# Fitting a nanobody to DMC1

The target is a segment of DMC1, a meiotic recombination protein, from rust fungi (Pucciniales). Its binding site is a largely helical surface mixing hydrophobic and charged side chains.

Target sequence: MSADSETRFFTDVDALQDLGISAQDIKKLKEGGFATVKAVLTASRRQLANIKGISETKVEKIKDSASKLSGPSFKTG

Starting nanobody: QVQLVESGGGLVQAGGSLRLSCAASGSISNILAQGWYRQAPGKQRELVATILSDGYTIYADSVKGRFTISRDNAKNTVYLQMNSLKPEDTAVYYCRHLVRYSSGYTKYWGQGTQVTVSS

Predicted starting complex, target first:
């Protein structure tokens, strides 16, 4: 029995909830302009830490979680 | 398309154990995350445990050391072993899969299975 629609595809940031990021923190990310996993990945730690209620510890968890959803890490210098 | 069917819920005494199963039917390529949420009466649905495509596991603090998530890819089945159960673990447990499609992902939920822990 299908419990949900399979016709919608999302890149939105709410998928981070599956990685242990609270729904409240996800709402804060969206309000700060980071509505996609890609946006979270490309944001600097400082940009994310400027979001009210998002500590540096949360930023590290959020960035790590977004990385796991997007696949292997980029190799950057 | 994926359909999720939970089993293994029931009534158990505090300190007891249950094993939940979530069998997936249909094609299951490109899975990002598989896991379990729960919802107690009057509370919001919360993450319990997840296992990622690479095998990395994540647990809610309230269940660490007591619950173990695992999967059997040959059977398309994810398990939640729940030990040392407490009355506060009483909830409807929902299987949840996150599956990548093209440039996005789709969320699948099971119908839920009741777990009741009596003192």
């Amino acid at each position: 029995m299908s419990a949900d629609s399979e016709t919608r595809f999302f890149t939105d940031v709410d998928a981070l909830q599956d990685l242990g990021i609270s729904a409240q923190d996800i709402k804060k990310l969206k309000e700060g302009g980071f509505a996609t996993v890609k946006a979270v990945l490309t944001a600097s730690r400082r940009q994310l830490a400027n979001i009210k209620g998002i500590s540096e510890t949360k930023v590290e968890k959020i960035k790590d979680s977004a990385s796991k959803l997007s696949g292997p890490s980029f190799k950057t210098g | 398309q994926v359909q999720l069917v939970e089993s293994g819920g029931g009534l158990v005494q505090a300190g007891g154990s249950l094993r939940l199963s979530c069998a997936a039917s249909g094609s299951i390529s490109n899975i990002l995350a598989q896991g379990w949420y729960r919802q107690a009466p009057g509370k919001q649905r919360e993450l319990v445990a997840t296992i990622l495509s690479d095998g990395y596991t994540i647990y809610a603090d309230s269940v660490k050391g007591r619950f173990t998530i695992s999967r059997d890819n040959a059977k398309n089945t994810v398990y939640l072993q729940m030990n040392s159960l407490k009355p506060e673990d009483t909830a409807v447990y929902y299987c949840r899969h996150l599956v990548r499609y093209s440039s996005g992902y789709t969320k699948y939920w099971g119908q839920g299975t009741q777990v009741t822990v009596s003192s």

Every structure and binding effect here is computed rather than measured. Numbering runs sequentially along each chain, not by an antibody scheme. Each design mutates the best nanobody so far, the incumbent, and is compared with it.

## Position 105 in CDR3

Q: Suppose Y105F is present. Does the nanobody become a poorer binder?

A: No, it is predicted to be a better one, and becomes the incumbent. Like tyrosine, Phe105 rests against target Thr11 and Ala15, so this patch may simply prefer a less polar ring.

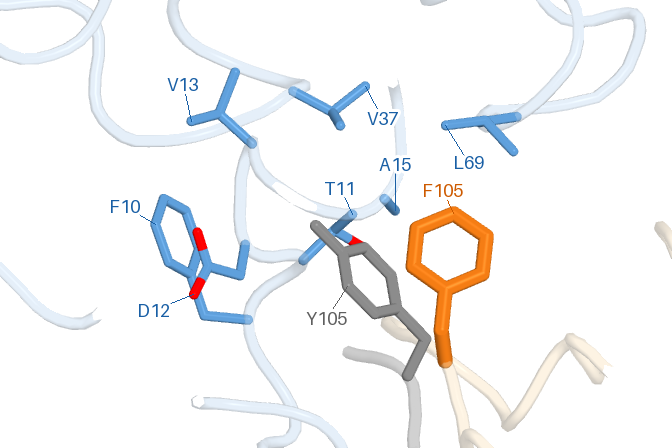
Y105F near target Thr11, Ala15, Val37 and Leu69, with the old side chain gray, the new one orange and target residues blue. The close-ups each come from a single predicted structure, whose polar contacts are dashed; the discussion ignores those that don't recur across predictions.

Q: What's F105H likely to do to binding?

A: Likely diminish it, the prediction says, so Phe105 stays. Histidine hydrogen-bonds to target Thr11 and the Leu69 backbone but leaves Ala15. Those bonds apparently cannot replace a hydrophobic fit.

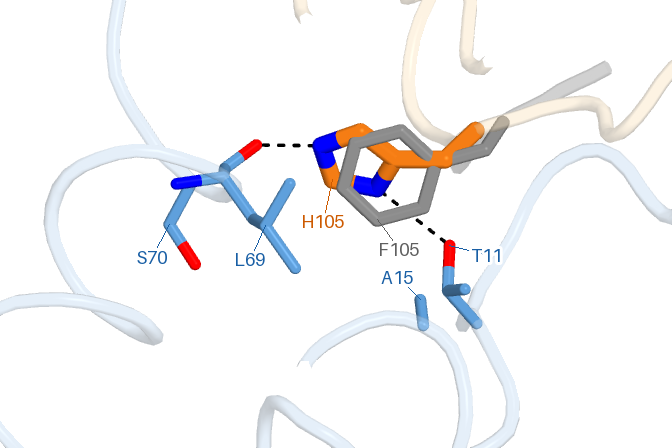
F105H beside target Thr11, Ala15 and Leu69.

## CDR2 and its neighboring loops

Q: Could you tell me whether L52P with I58F is likely to hurt the interaction?

A: No, the pair is predicted to help, and both carry forward. Pro52 keeps target Leu19 but loses Lys68, while the broader Phe58 covers target Gly20 as well as Leu19. The nanobody shifts, bringing its Ala33 onto target Asp18, its Leu47 onto target Gln17, and its Asp54 into a salt bridge with target Lys68.

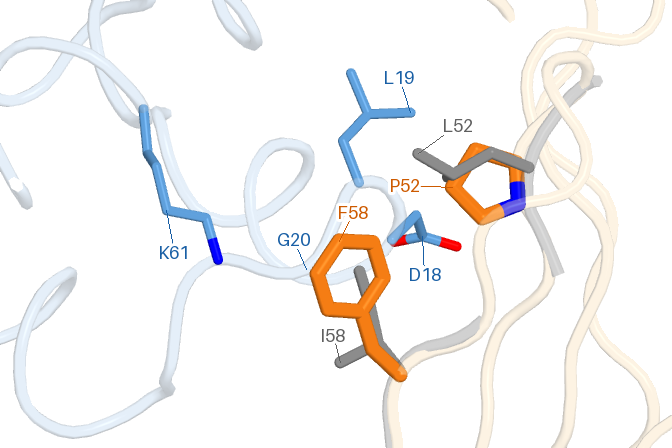
L52P and I58F near target Leu19 and Gly20, with the old binder laid onto the new pose.

Q: Suppose N30G, V99L, S102G and S103D are added. Is the binder poorer?

A: No, predicted binding improves, and all four are kept. None of the old residues has a steady contact. Now Asp103 hydrogen-bonds to target Ser73 and pairs backbones with Gly71, Gly102 grazes target Pro72, and binder Arg100 bonds to the target's Ser70 backbone. Anchoring CDR3 plausibly helps, though no single mutation can take credit.

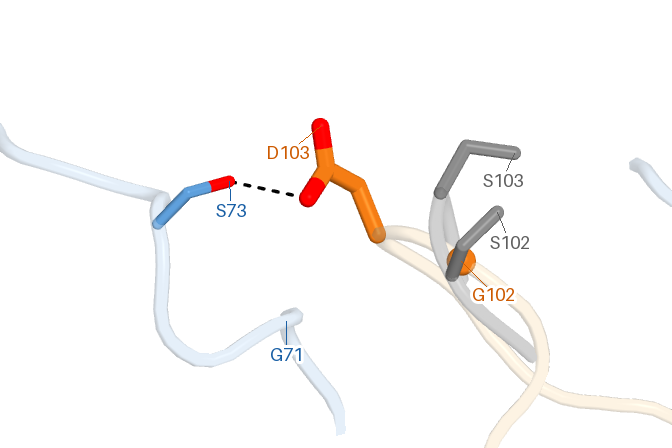
S103D and S102G near target Gly71 and Ser73, with the old binder laid onto the new pose.

## Around target Asp18 and Leu19

Q: What are L32W, T50V, L98F and T106Y likely to do together?

A: Greatly diminish predicted binding, with no reliable placement on DMC1. Valine lacks the hydroxyl with which Thr50 can bond to the target's Asp18 backbone. The three new rings may also crowd the surface, so the cause is unresolved.

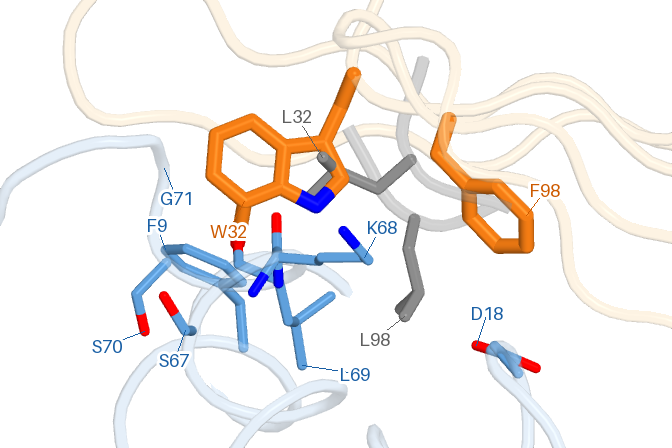
L32W and L98F near target Asp18, Lys68 and Leu69.

Q: Could you say whether A33E, F58H, R96L and L98V are likely to hurt?

A: Yes, badly: the prediction finds no convincing complex. Binder Ala33, Arg96 and Leu98 all touch target Asp18 in the incumbent. Removing the arginine's salt bridge while adding a nearby negative charge probably suits that aspartate poorly.

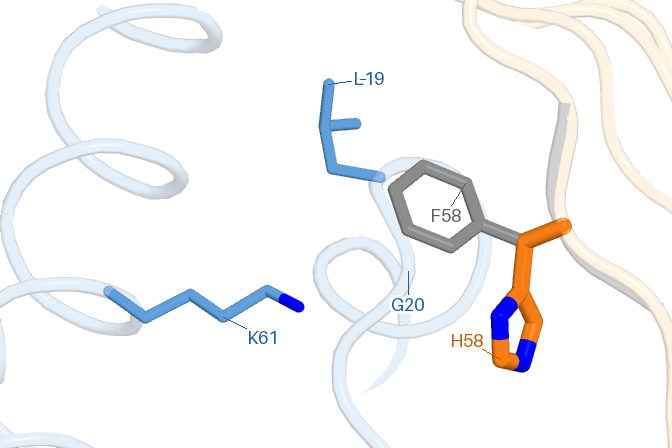
F58H near target Leu19 and Gly20, with the variant laid onto the earlier pose.

Q: Suppose Y56R is present. Does binding suffer?

A: No, it is predicted to be about as good, and the incumbent stays. Tyr56 has no lasting contact, and arginine puts a like charge near target Lys68 at no evident cost.

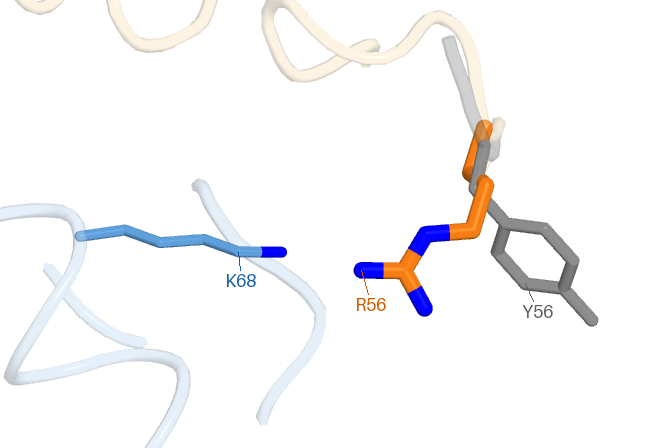
Y56R beside target Lys68.

Q: What's the likely effect of Q34E, P52L, F105Y and T106V?

A: Much weaker predicted binding. Phe105 by now touches target Thr11, Ala15, Val37 and Leu69, but tyrosine keeps only Leu69. Leu52 still meets target Leu19, Val106 only brushes target Thr7, and position 34 remains out of contact. The nanobody moves, pulling its Ala33, Tyr37 and Thr50 out of their packing against target Asp18.

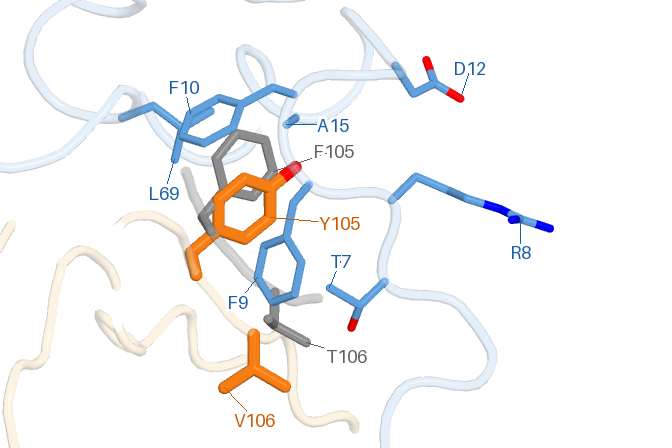
F105Y and T106V near target Thr7, Ala15 and Leu69.

Q: May I ask whether R96K with Y101M is likely to hurt?

A: Yes, it is predicted to. Lysine preserves the salt bridge to target Asp18, but methionine loses Tyr101's contact with target Phe9. The pose shifts, separating binder Phe58 from target Leu19 and breaking the backbone bond to target Gly71. Conserving charge is not enough in this pair.

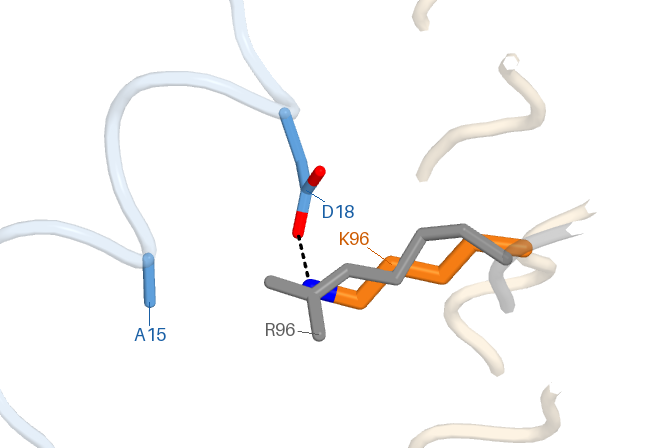
R96K beside target Ala15 and Asp18.

Q: Suppose L98V comes alone. Is this a poorer binder?

A: Yes, a poorer one by prediction. Valine still touches target Asp18, but its shorter reach may be why the pose changes. CDR3 gains hydrogen bonds to target Asp4, Ser5 and Glu6 while losing the one to Gly71, and binder Tyr37 stops packing against target Asp18.

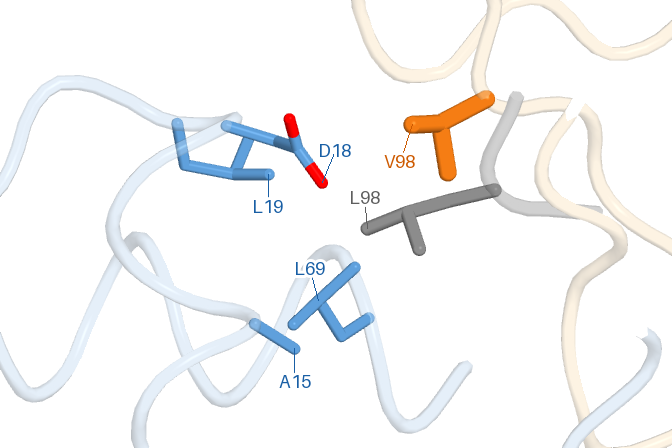
L98V among target Ala15, Asp18, Leu19 and Leu69.

## Where the three loops meet DMC1

Q: What are A33W and G104H likely to do to binding?

A: Sharply diminish it in the prediction, leaving no dependable pose. Ala33 sits against target Asp18, and Gly104 skims target Leu69. Either spot may lack room for a ring.

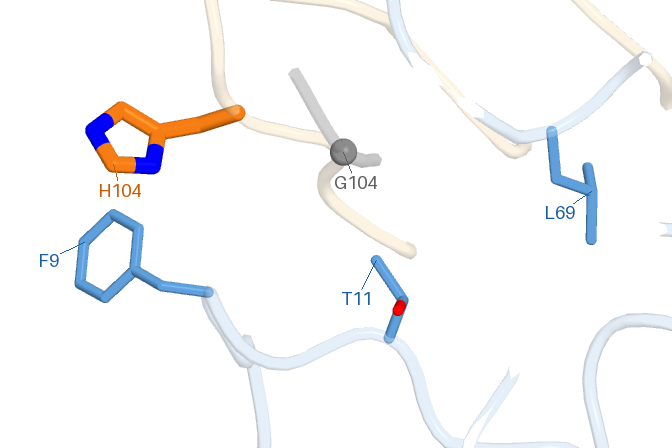
G104H near target Phe9, Thr11 and Leu69, with the variant laid onto the earlier pose.

Q: Could you let me know whether P52L with T106V is likely to hurt?

A: Yes, the predicted loss is large. Leu52 adds target Lys68 to its Leu19 contact, and Val106 adds target Phe9 to Thr7. But the nanobody shifts, losing packing against target Gln17 and Asp18. Rigid proline may help seat it, though the valine could also be responsible.

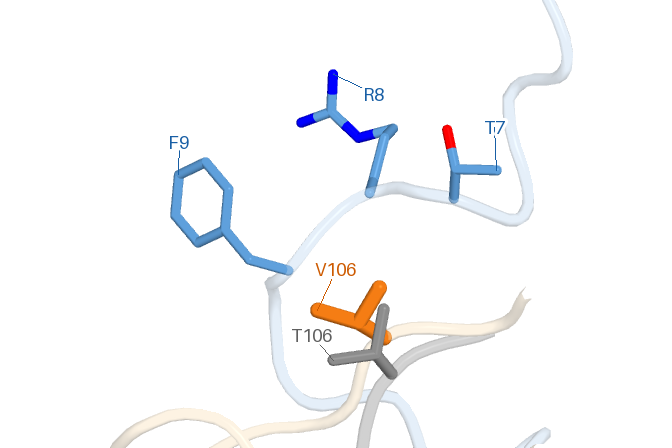
T106V beside target Thr7, Arg8 and Phe9.

Q: Suppose G102Y is present. Does the binder get worse?

A: No, predicted binding is about the same, and Gly102 stays. Glycine only grazes target Pro72 and tyrosine finds no steady partner, so little seems at stake.

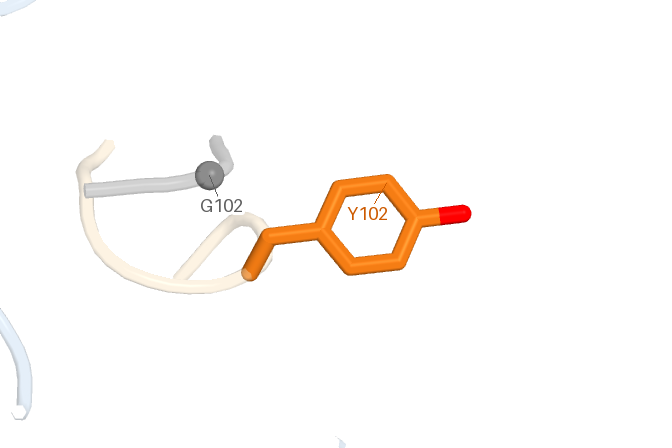
G102Y, with no target residue close enough to draw.

Q: What's A33N likely to do to binding?

A: Greatly diminish it, with no trustworthy complex predicted. Alanine's methyl group lies against target Asp18, and even a modestly larger, polar side chain seems not to fit.

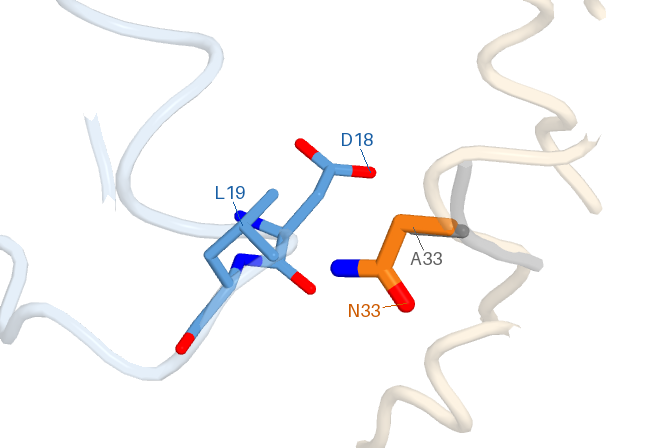
A33N near target Asp18 and Leu19, with the variant laid onto the earlier pose.

Q: Could you tell me whether A33L, T50N, G102S and G104A are likely to hurt?

A: Yes, severely, and the prediction cannot settle on a pose. Ala33 and Thr50 both press against target Asp18, whereas the glycines make only glancing contacts. Crowding at position 33 would agree with A33N, but is not isolated here.

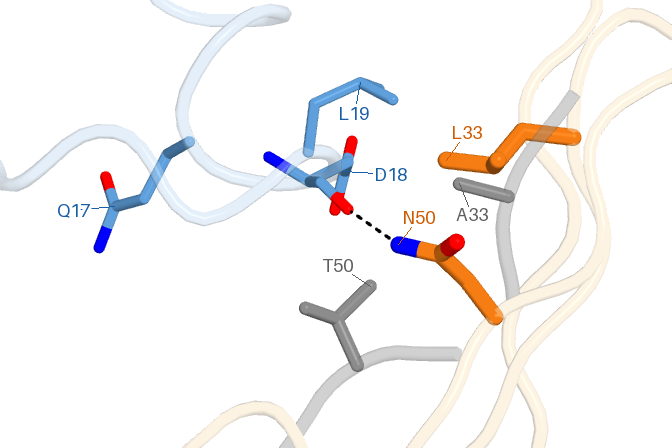
A33L and T50N near target Gln17, Asp18 and Leu19.

## The base of CDR3

Q: Suppose L98Y is present. Is the nanobody a poorer binder?

A: Yes, a far poorer one by prediction. Tyrosine keeps target Asp18, reaches Ala15 and Leu69, and hydrogen-bonds to Glu6. Its bulk seems to displace the loop, however: binder Phe105 leaves target Ala15, and bonds to the target backbone at Leu69 and Gly71 break.

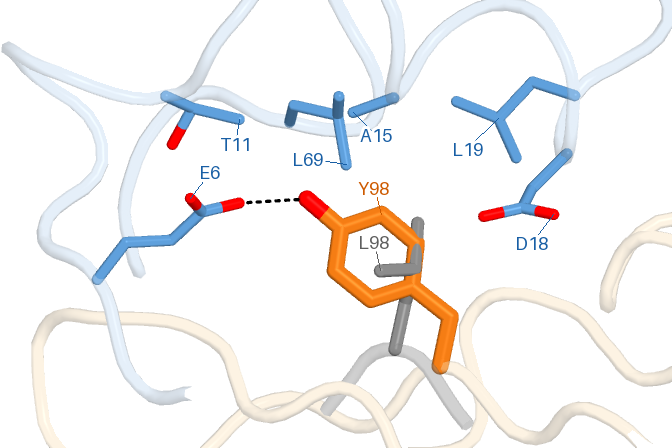
L98Y among target Glu6, Ala15, Asp18 and Leu69.

Q: What's K107D likely to do to binding?

A: Likely enhance it, the prediction says, and it is kept. Lys107's salt bridge to target Asp12 disappears, and aspartate has no steady contact. As the nanobody resettles, its Tyr37 trades packing on target Asp18 for Phe10, its Trp109 also meets target Phe10, and its Phe105 reaches target Asp12. The benefit is probably indirect, through this new packing.

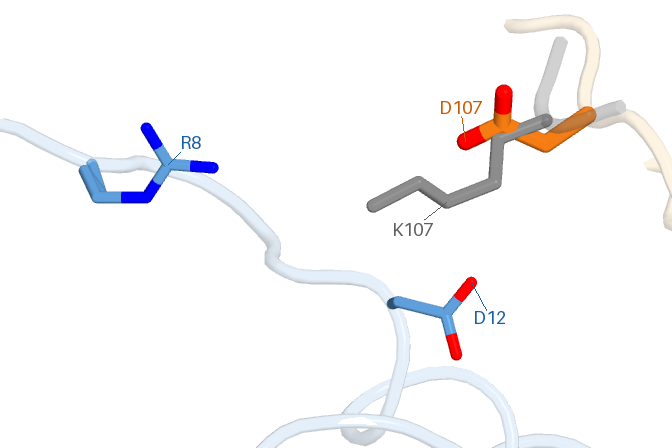
K107D near target Arg8 and Asp12.

## What DMC1 wants from a binder

The best design carries N30G, L52P, I58F, V99L, S102G, S103D, Y105F and K107D. It is predicted to bind far better than the start, with moderate confidence in the modelled interface.

Final sequence: QVQLVESGGGLVQAGGSLRLSCAASGSISGILAQGWYRQAPGKQRELVATIPSDGYTFYADSVKGRFTISRDNAKNTVYLQMNSLKPEDTAVYYCRHLLRYGDGFTDYWGQGTQVTVSS

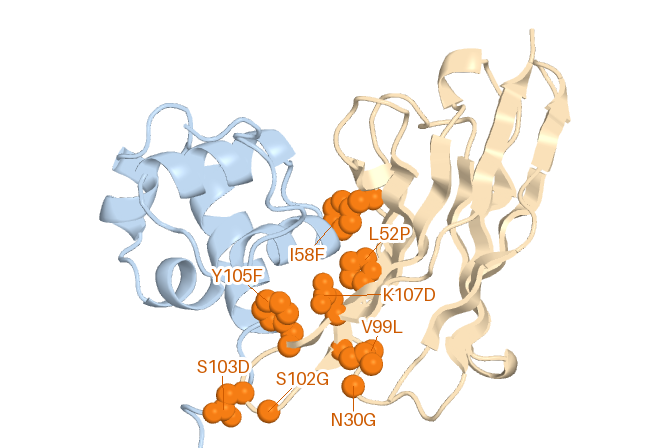
The final complex, with the target pale blue, the binder pale orange and side chains that differ from the start as orange spheres.

The predictions favor a snug enclosure for target Asp18, built from the binder's small Ala33, hydrogen-bonding Tyr37 and Thr50, positive Arg96 and medium-sized, hydrophobic Leu98. They also favor nonpolar cover nearby: Pro52 and Phe58 on target Leu19, and Phe105 on target Ala15, Val37 and Leu69.

At the edges, the favored design pairs Asp54 with target Lys68 and holds the target backbone through binder Arg100 and Asp103. Aspartate is preferred over lysine at binder position 107, with framework aromatics meeting target Phe10.

The predictions argue against enlarging binder position 33, putting valine or tyrosine at 98, or using a polar ring at 105. Extra contacts tend not to pay when they cost the binder its hold around target Asp18 and Gly71.